# Editing a nanobody against a Streptomyces DUF4440 protein

The target is a DUF4440 domain-containing protein from Streptomyces, possibly a single domain of it. The site is a largely helical surface, mixing nonpolar and acidic residues, bordered by an N-terminal loop.

Target sequence: MTHSPTLPPAATPGEAPTVELAEAAWLEAMTAGPDPMRPLLHPECVVVHSPVGRIDGVDAFLEHTARMGRITEIEAFDVTVQRFDGVAIVSCLQEMHIVYIPDATPFVVQAAVTRVWVPDGDGWLLAHMQLARRQPPG

Starting nanobody binder: QVQLVESGGGLVQPGGSLRLSCVASGFTSSPLSTNWFRQAPGKEREFVAGVLFVINYTYYADSVKGRFTVSRDDAKNTVYLQMNSLKPEDTGVYYCKRKRFGVKEPLWGQGTQVTVSS

Co-folded model of the target and the binder:
Amino acid sequence: MTHSPTLPPAATPGEAPTVELAEAAWLEAMTAGPDPMRPLLHPECVVVHSPVGRIDGVDAFLEHTARMGRITEIEAFDVTVQRFDGVAIVSCLQEMHIVYIPDATPFVVQAAVTRVWVPDGDGWLLAHMQLARRQPPG
Amino acid sequence: QVQLVESGGGLVQPGGSLRLSCVASGFTSSPLSTNWFRQAPGKEREFVAGVLFVINYTYYADSVKGRFTVSRDDAKNTVYLQMNSLKPEDTGVYYCKRKRFGVKEPLWGQGTQVTVSS
């Protein structure tokens, strides 16, 4: 086998060195499940889960995600990143494919999403996220 | 061409060990993750274990925690699944799946058979 392009530099566990890498890691962790989400979350992270009508801390959010079903595919688009001293705010549209438990019913969730990342050590952690369900035009 | 090739499957007795390899070649984009799945006859494909490269984090299905270990060798562009204390219920075809930075579609390998029987 020939060498492929260099793998991204390994970060210390729980660290994503740029917001762009943190976002990519987050979207992948969402399809992998709650275990890999946890190291990306600030311990005081708040999730405003508007479609569910809840405001969750880390444990409640991860428990809900684990009970909800399996996210099989996620795409973020129309992404805007605002950078301020000590914080990065990511705004995007999101399409999320879910297979719900227990019936294995497939569903597609369309959302507008805000994620707020804060520095922690040499990396970034998710400190706040809000999801708003949307109906795409047309 | 990009591809993933699994290897290391075989027939083993309960309590035995196997190490699976997932070798990636032809990639132009950096990987985000590699995940192992398995599928037993008559059952749906299920998640087993994986690694999220950016934060060097490994994660496991409850059924394999403590018995299976994921590792990586970046120089060989390879992810391993070390399977210890194998049980008959671990029998199935094991697939690796890789997601890449900036690429929407995941890539799947062809699978390698693991059979645990007395």

Every structure and outcome here is computed, and none is measured. Numbering is sequential along each chain, not by an antibody scheme. Each variant makes paired edits to the current lead, initially the starting binder.

## 1. Ile55Phe and Phe101Leu

After Ile55Phe and Phe101Leu, the binder is predicted to bind far more loosely. In the current lead, CDR2's Ile55 rests against target Pro39 and Leu40, and CDR3's Phe101 covers target Leu21 and Ala24. The variant cannot be placed reliably, so either change in size could be responsible.

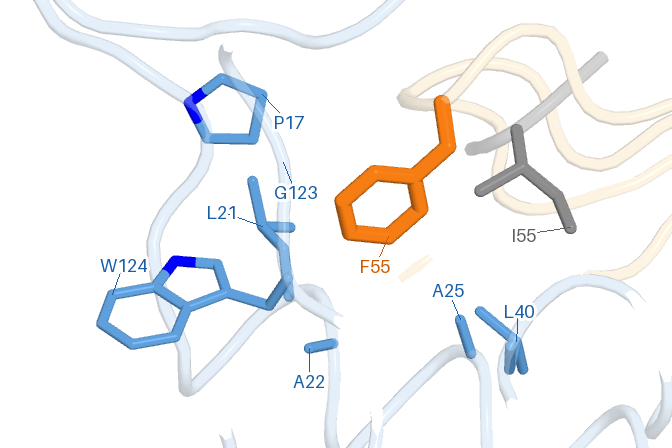
Ile55Phe near target Leu21, Ala25 and Leu40, with the old side chain gray, the new one orange and target residues blue. In every panel, a dashed line is a polar contact in that particular model; only those that persist from model to model count as bonds in the text.

## 2. Phe53Tyr and Tyr57Phe

Were the binder to take on Phe53Tyr and Tyr57Phe, the predicted result would be improved binding. Its position 53 loses contact with target Leu7. Position 57 gives up a hydrogen bond to target Asp35 but still lies against that residue, Pro36 and Pro39. Binder Lys65 gains a salt bridge to Asp35, perhaps compensating, although binder Asn35 loses its hydrogen bond to target Glu28. This variant becomes the current lead.

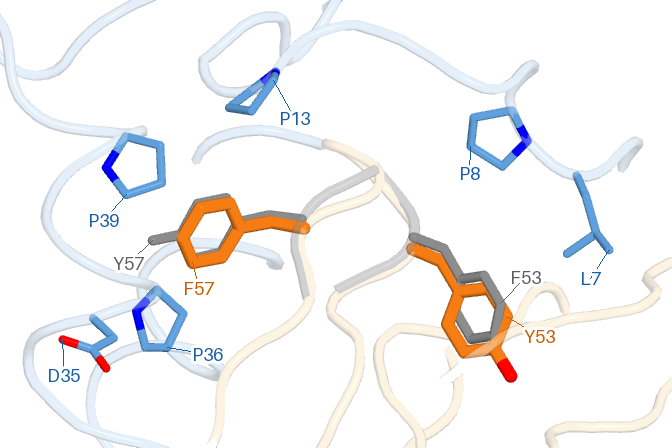
Tyr57Phe and Phe53Tyr with target Leu7, Asp35, Pro36 and Pro39.

## 3. Thr28Leu and Lys99Asn

With Thr28Leu and Lys99Asn, the binder is predicted to hold the target about as firmly. Its position 28 only grazes target Ser4 either way. Binder Asn99 adds a hydrogen bond to target Glu28, but removing a positive charge beside that acid may offset it. Neither edit is kept.

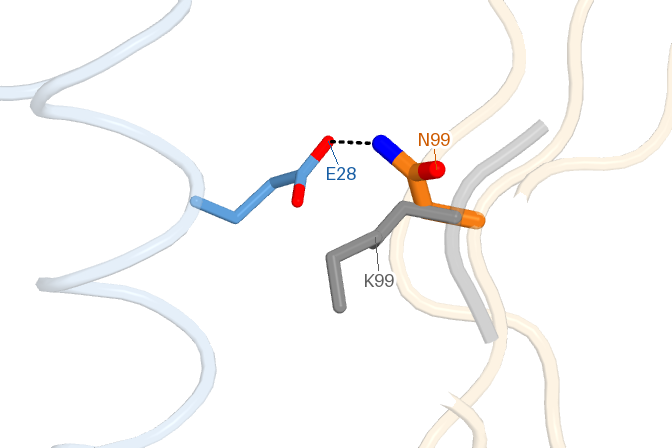
Lys99Asn beside target Glu28.

## 4. Leu32Phe and Phe57Val

Once the Leu32Phe and Phe57Val variant is adopted, the binder is expected to bind much more loosely. No dependable binding mode emerges. A ring may crowd target Ala24, which CDR1's Leu32 touches, while valine may be too short to cover target Pro36 and Pro39. The current lead stands.

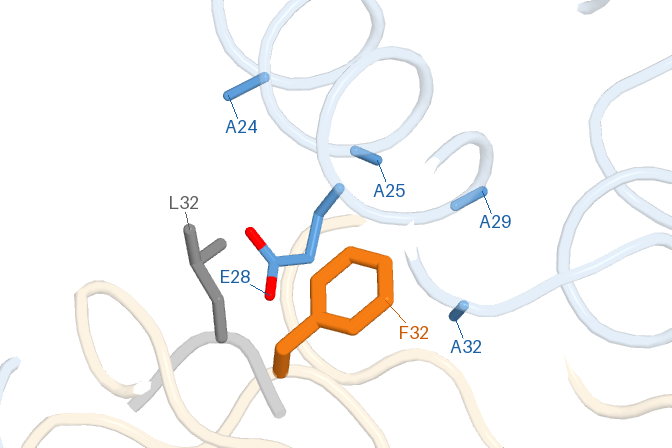
Leu32Phe near target Ala24, Ala25 and Glu28.

## 5. Leu52Ala and Phe101Tyr

Once Leu52Ala and Phe101Tyr are in the sequence, predicted affinity is much lower. The binder docks differently. Its shortened residue 52 keeps target Glu28 but loses Ala25, and Tyr101 leaves target Leu21 and Ala24 to hydrogen-bond with Glu23. A new bond need not repay lost nonpolar contact, and both edits are dropped.

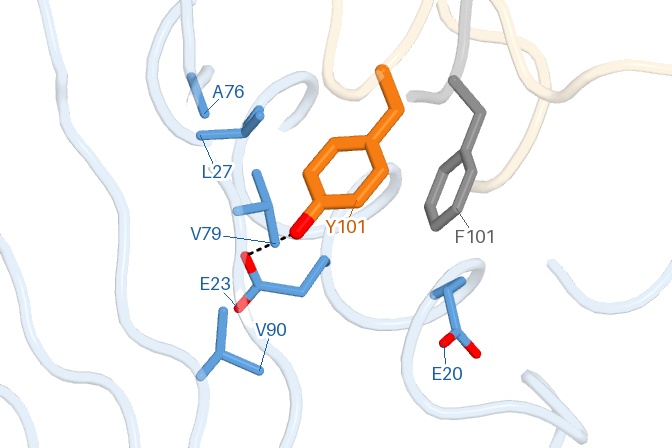
Phe101Tyr near target Glu23, Leu27 and Val79, with the old binder overlaid on the new pose.

## 6. Thr28Ala and Ile55Leu

After Thr28Ala and Ile55Leu, the binder is predicted to bind more loosely. Its residue 28 loses a marginal touch on target Ser4. Leu55 keeps the isoleucine's partners and adds a backbone hydrogen bond to target Gly14, while binder Val54 trades target Ala25 for Pro17. These contacts do not explain the loss, and the current lead stays.

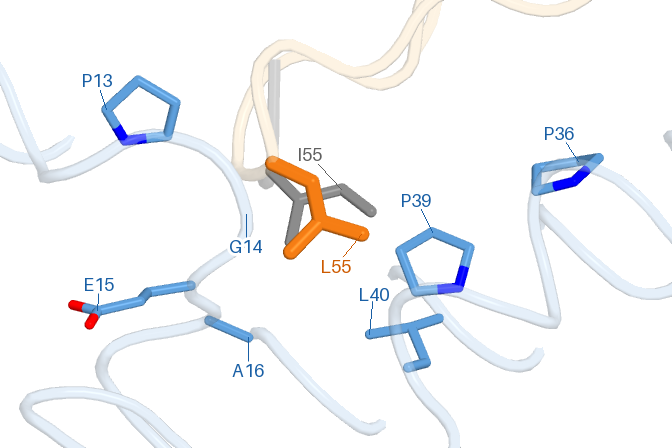
Ile55Leu among target Gly14, Glu15, Pro39 and Leu40.

## 7. Gly26Ser and Ile55Val

Were the binder to take on Gly26Ser and Ile55Val, modelled binding would improve. Its position 26 makes no lasting contact either way. The smaller Val55 releases target Gly14 to Ala16 but keeps Pro39 and Leu40, possibly letting the binder settle differently. In the shifted pose, binder Leu52 reaches target Leu40, Val54 reaches Pro17 and Phe101 reaches Glu20, though binder Lys104 loses its salt bridge to target Glu75. Both edits join the current lead.

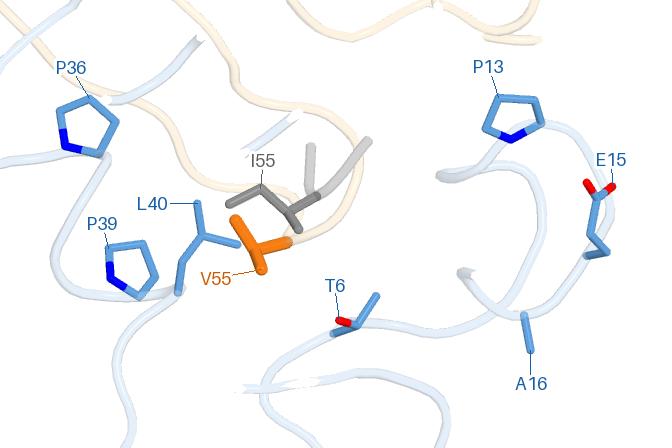
Ile55Val with target Glu15, Ala16, Pro39 and Leu40.

## 8. Pro31Ile and Asn56Glu

With Pro31Ile and Asn56Glu, the binder is predicted to hold the target less firmly. The pose moves, yet neither position touches the target consistently before or after, so contacts offer no explanation. Losing proline may loosen CDR1, or added negative charge may suit this acidic site poorly. Neither is retained.

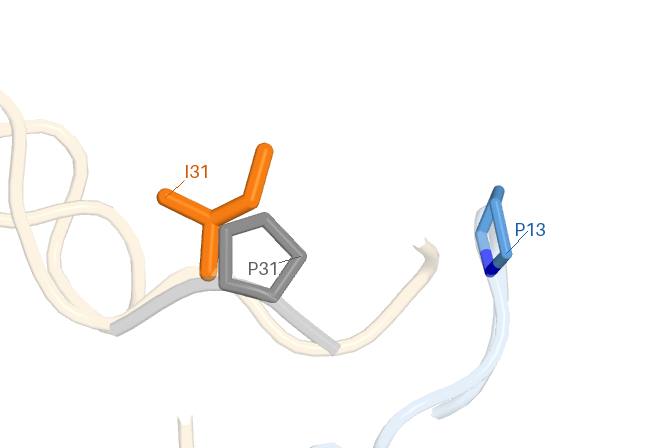
Pro31Ile near target Pro13.

## 9. Tyr53Phe and Phe101Leu

Once the Tyr53Phe and Phe101Leu variant is adopted, the binder is expected to bind far more loosely. Its position 53 stays off the target. Where binder Phe101 spans target Glu20, Leu21 and Ala24, leucine reaches only Leu21, suggesting that the broad ring matters. Binder Leu52 also loses target Leu40 as the pose shifts. The current lead is unchanged.

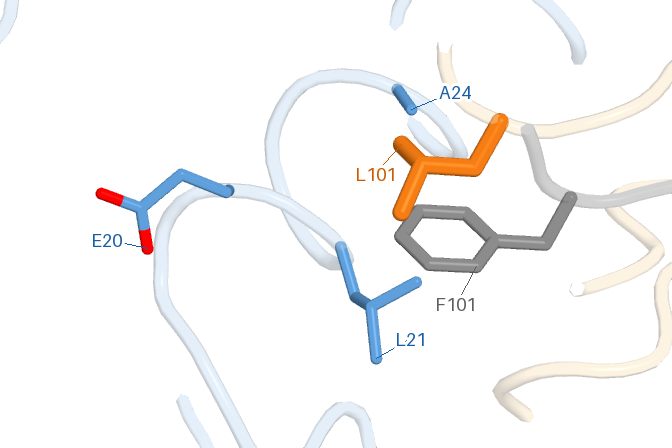
Phe101Leu against target Glu20, Leu21 and Ala24.

## 10. Ser30Ile and Leu32Ile

Once Ser30Ile and Leu32Ile are in the sequence, predicted affinity is higher. The pose adjusts, and binder Ile30 meets target Ala10 and Ala11, where serine had no stable partner. Binder Ile32 keeps target Ala24 and adds Glu28. Both plausibly bury more surface, since small alanines let branched side chains approach closely. The pair is carried forward.

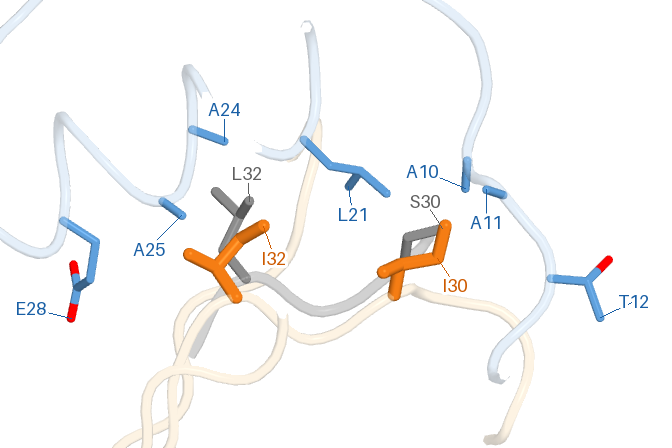
Leu32Ile and Ser30Ile with target Ala10, Ala11, Ala24 and Glu28.

## 11. Ser33Thr and Tyr59Gly

After Ser33Thr and Tyr59Gly, the binder is expected to bind much more loosely. Its residues 33 and 35 both lose hydrogen bonds to target Glu28, and glycine abandons the tyrosine's contacts with target Ala32 and Pro36. A new salt bridge from binder Lys99 to Glu28 apparently cannot compensate. The current lead remains.

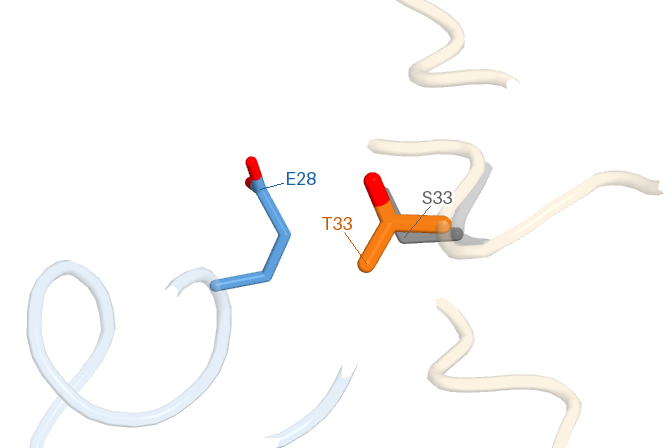
Ser33Thr beside target Glu28.

## 12. Tyr59Asn and Phe101Lys

Were the binder to take on Tyr59Asn and Phe101Lys, the predicted result would be a large loss of binding. Its Asn59 keeps target Pro36 but not Ala32. Lys101 leaves the ring's patch for a salt bridge with target Glu15, and binder Lys65 loses its bridge to target Asp35. Charge pairing seems a poor substitute for ring contact here, and both edits are discarded.

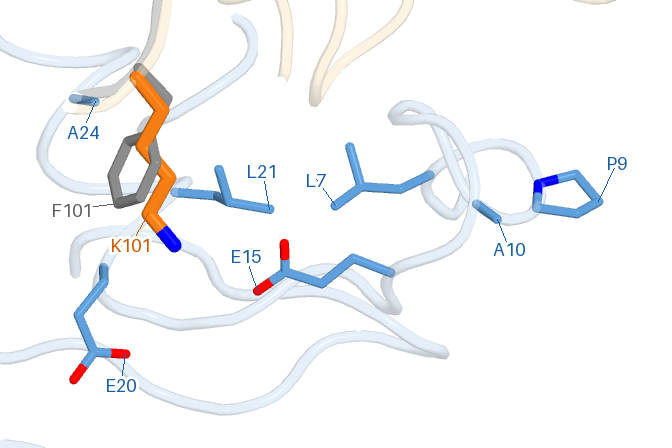
Phe101Lys with target Glu15, Glu20, Leu21 and Ala24.

## 13. Ile30Ala and Ile32Lys

With Ile30Ala and Ile32Lys, the binder is expected to hold the target far less firmly. Its placement is too uncertain to read contacts. Alanine probably covers less of target Ala10 and Ala11, and lysine may bury charge against target Ala24, despite nearby Glu28. The current lead keeps both isoleucines.

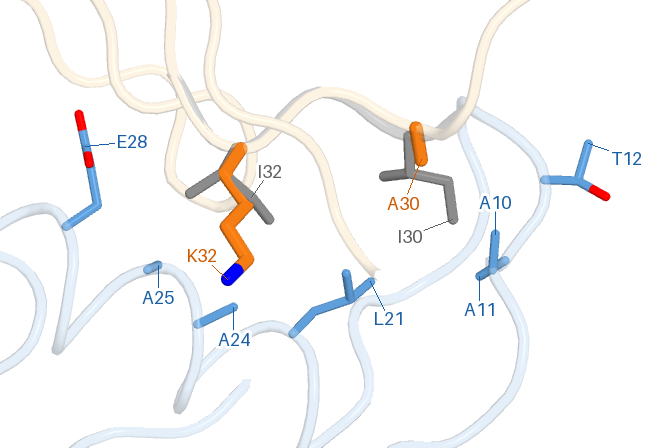
Ile30Ala and Ile32Lys near target Ala10, Ala11, Ala24 and Glu28, overlaid on the earlier pose.

## 14. Leu52Trp and Val54Asp

Once the Leu52Trp and Val54Asp variant is adopted, the binder is predicted to bind far more loosely. No credible complex results. Binder Leu52 sits among target Ala25, Glu28, Pro36 and Leu40, where tryptophan may not fit. Aspartate would bring charge to binder Val54's nonpolar partners, target Pro17, Leu21 and Ala25. Neither edit is kept.

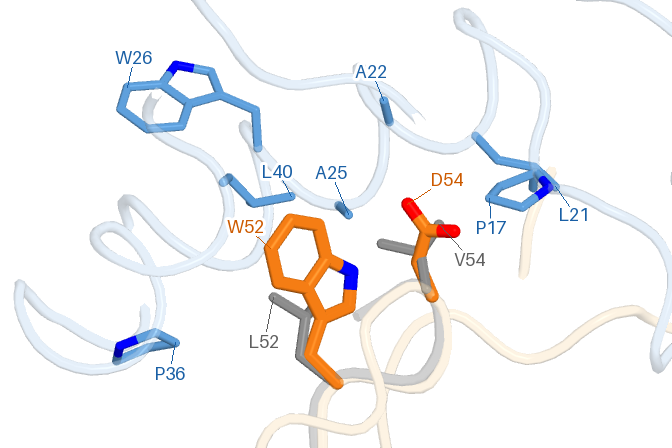
Leu52Trp and Val54Asp near target Pro17, Leu21, Ala25 and Leu40, overlaid on the earlier pose.

## 15. Tyr59Lys and Phe101Trp

Once Tyr59Lys and Phe101Trp are in the sequence, predicted affinity is far lower. The binder adopts another pose, its Lys59 leaving target Ala32 and Pro36 and merely brushing Thr31 and Thr72. Trp101 moves from target Leu21 and Ala24 toward Val79 and Val81, perhaps too bulky for the original patch. The current lead stands.

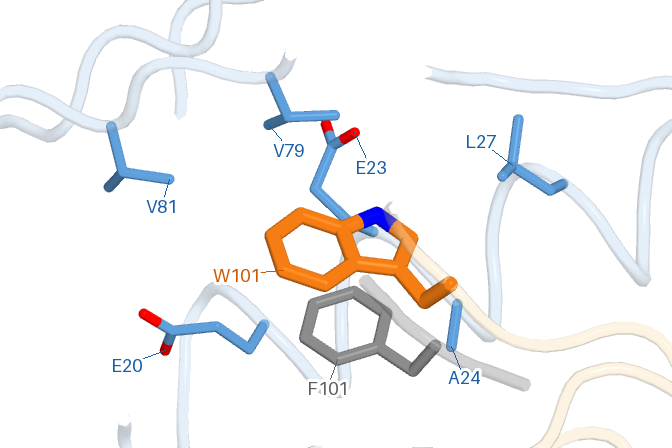
Phe101Trp near target Glu23, Val79 and Val81, with the old binder overlaid on the new pose.

## 16. Ser33Gly and Phe101Tyr

After Ser33Gly and Phe101Tyr, the binder is predicted to bind far more loosely. Glycine removes the hydroxyl that bonds to target Glu28. Binder Tyr101 again hydrogen-bonds to target Glu23 in a different pose, echoing variant 5 and suggesting that its hydroxyl favors that arrangement. Both edits are dropped.

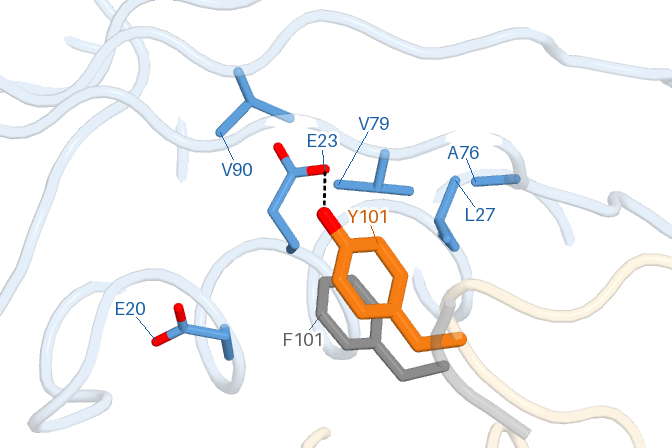
Phe101Tyr near target Glu23, Leu27 and Val79, with the old binder overlaid on the new pose.

## What the target wants

The best design is variant 10, carrying Gly26Ser, Ser30Ile, Leu32Ile, Phe53Tyr, Ile55Val and Tyr57Phe. Its modelled interface is confident, and its predicted binding is far better than the starting binder's.

Final sequence: QVQLVESGGGLVQPGGSLRLSCVASSFTSIPISTNWFRQAPGKEREFVAGVLYVVNFTYYADSVKGRFTVSRDDAKNTVYLQMNSLKPEDTGVYYCKRKRFGVKEPLWGQGTQVTVSS

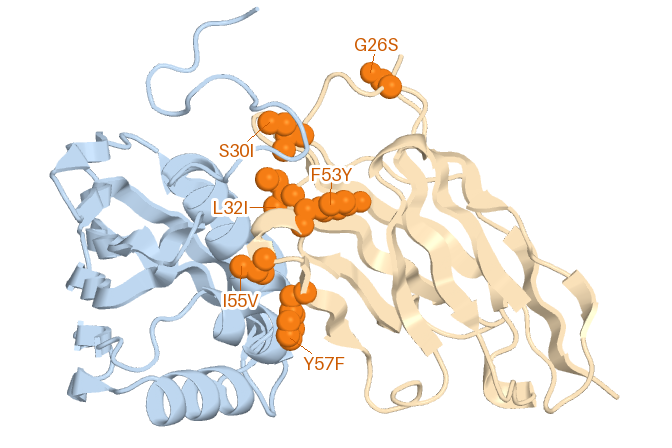
The final complex, with the target pale blue, the binder pale orange and side chains differing from the start as orange spheres.

Because edits come in pairs, individual preferences are inferences. The predictions favor aliphatic binder side chains over the target's nonpolar patches: Ile30 on Ala10 and Ala11, Ile32 on Ala24, Leu52 and Val54 around Ala25, and compact Val55 on Pro39 and Leu40. They favor binder rings at Phe57 and Tyr59, around target Pro36, and at Phe101, over target Leu21 and Ala24, where every replacement tried accompanies a large predicted loss.

The favored polar contacts are hydrogen bonds from binder Ser33 and Asn35 to target Glu28, and a salt bridge from binder Lys65 to target Asp35. The predictions discourage large rings at binder positions 32, 52 and 55, charges on the nonpolar patches, and trading close nonpolar contact for an isolated hydrogen bond or salt bridge.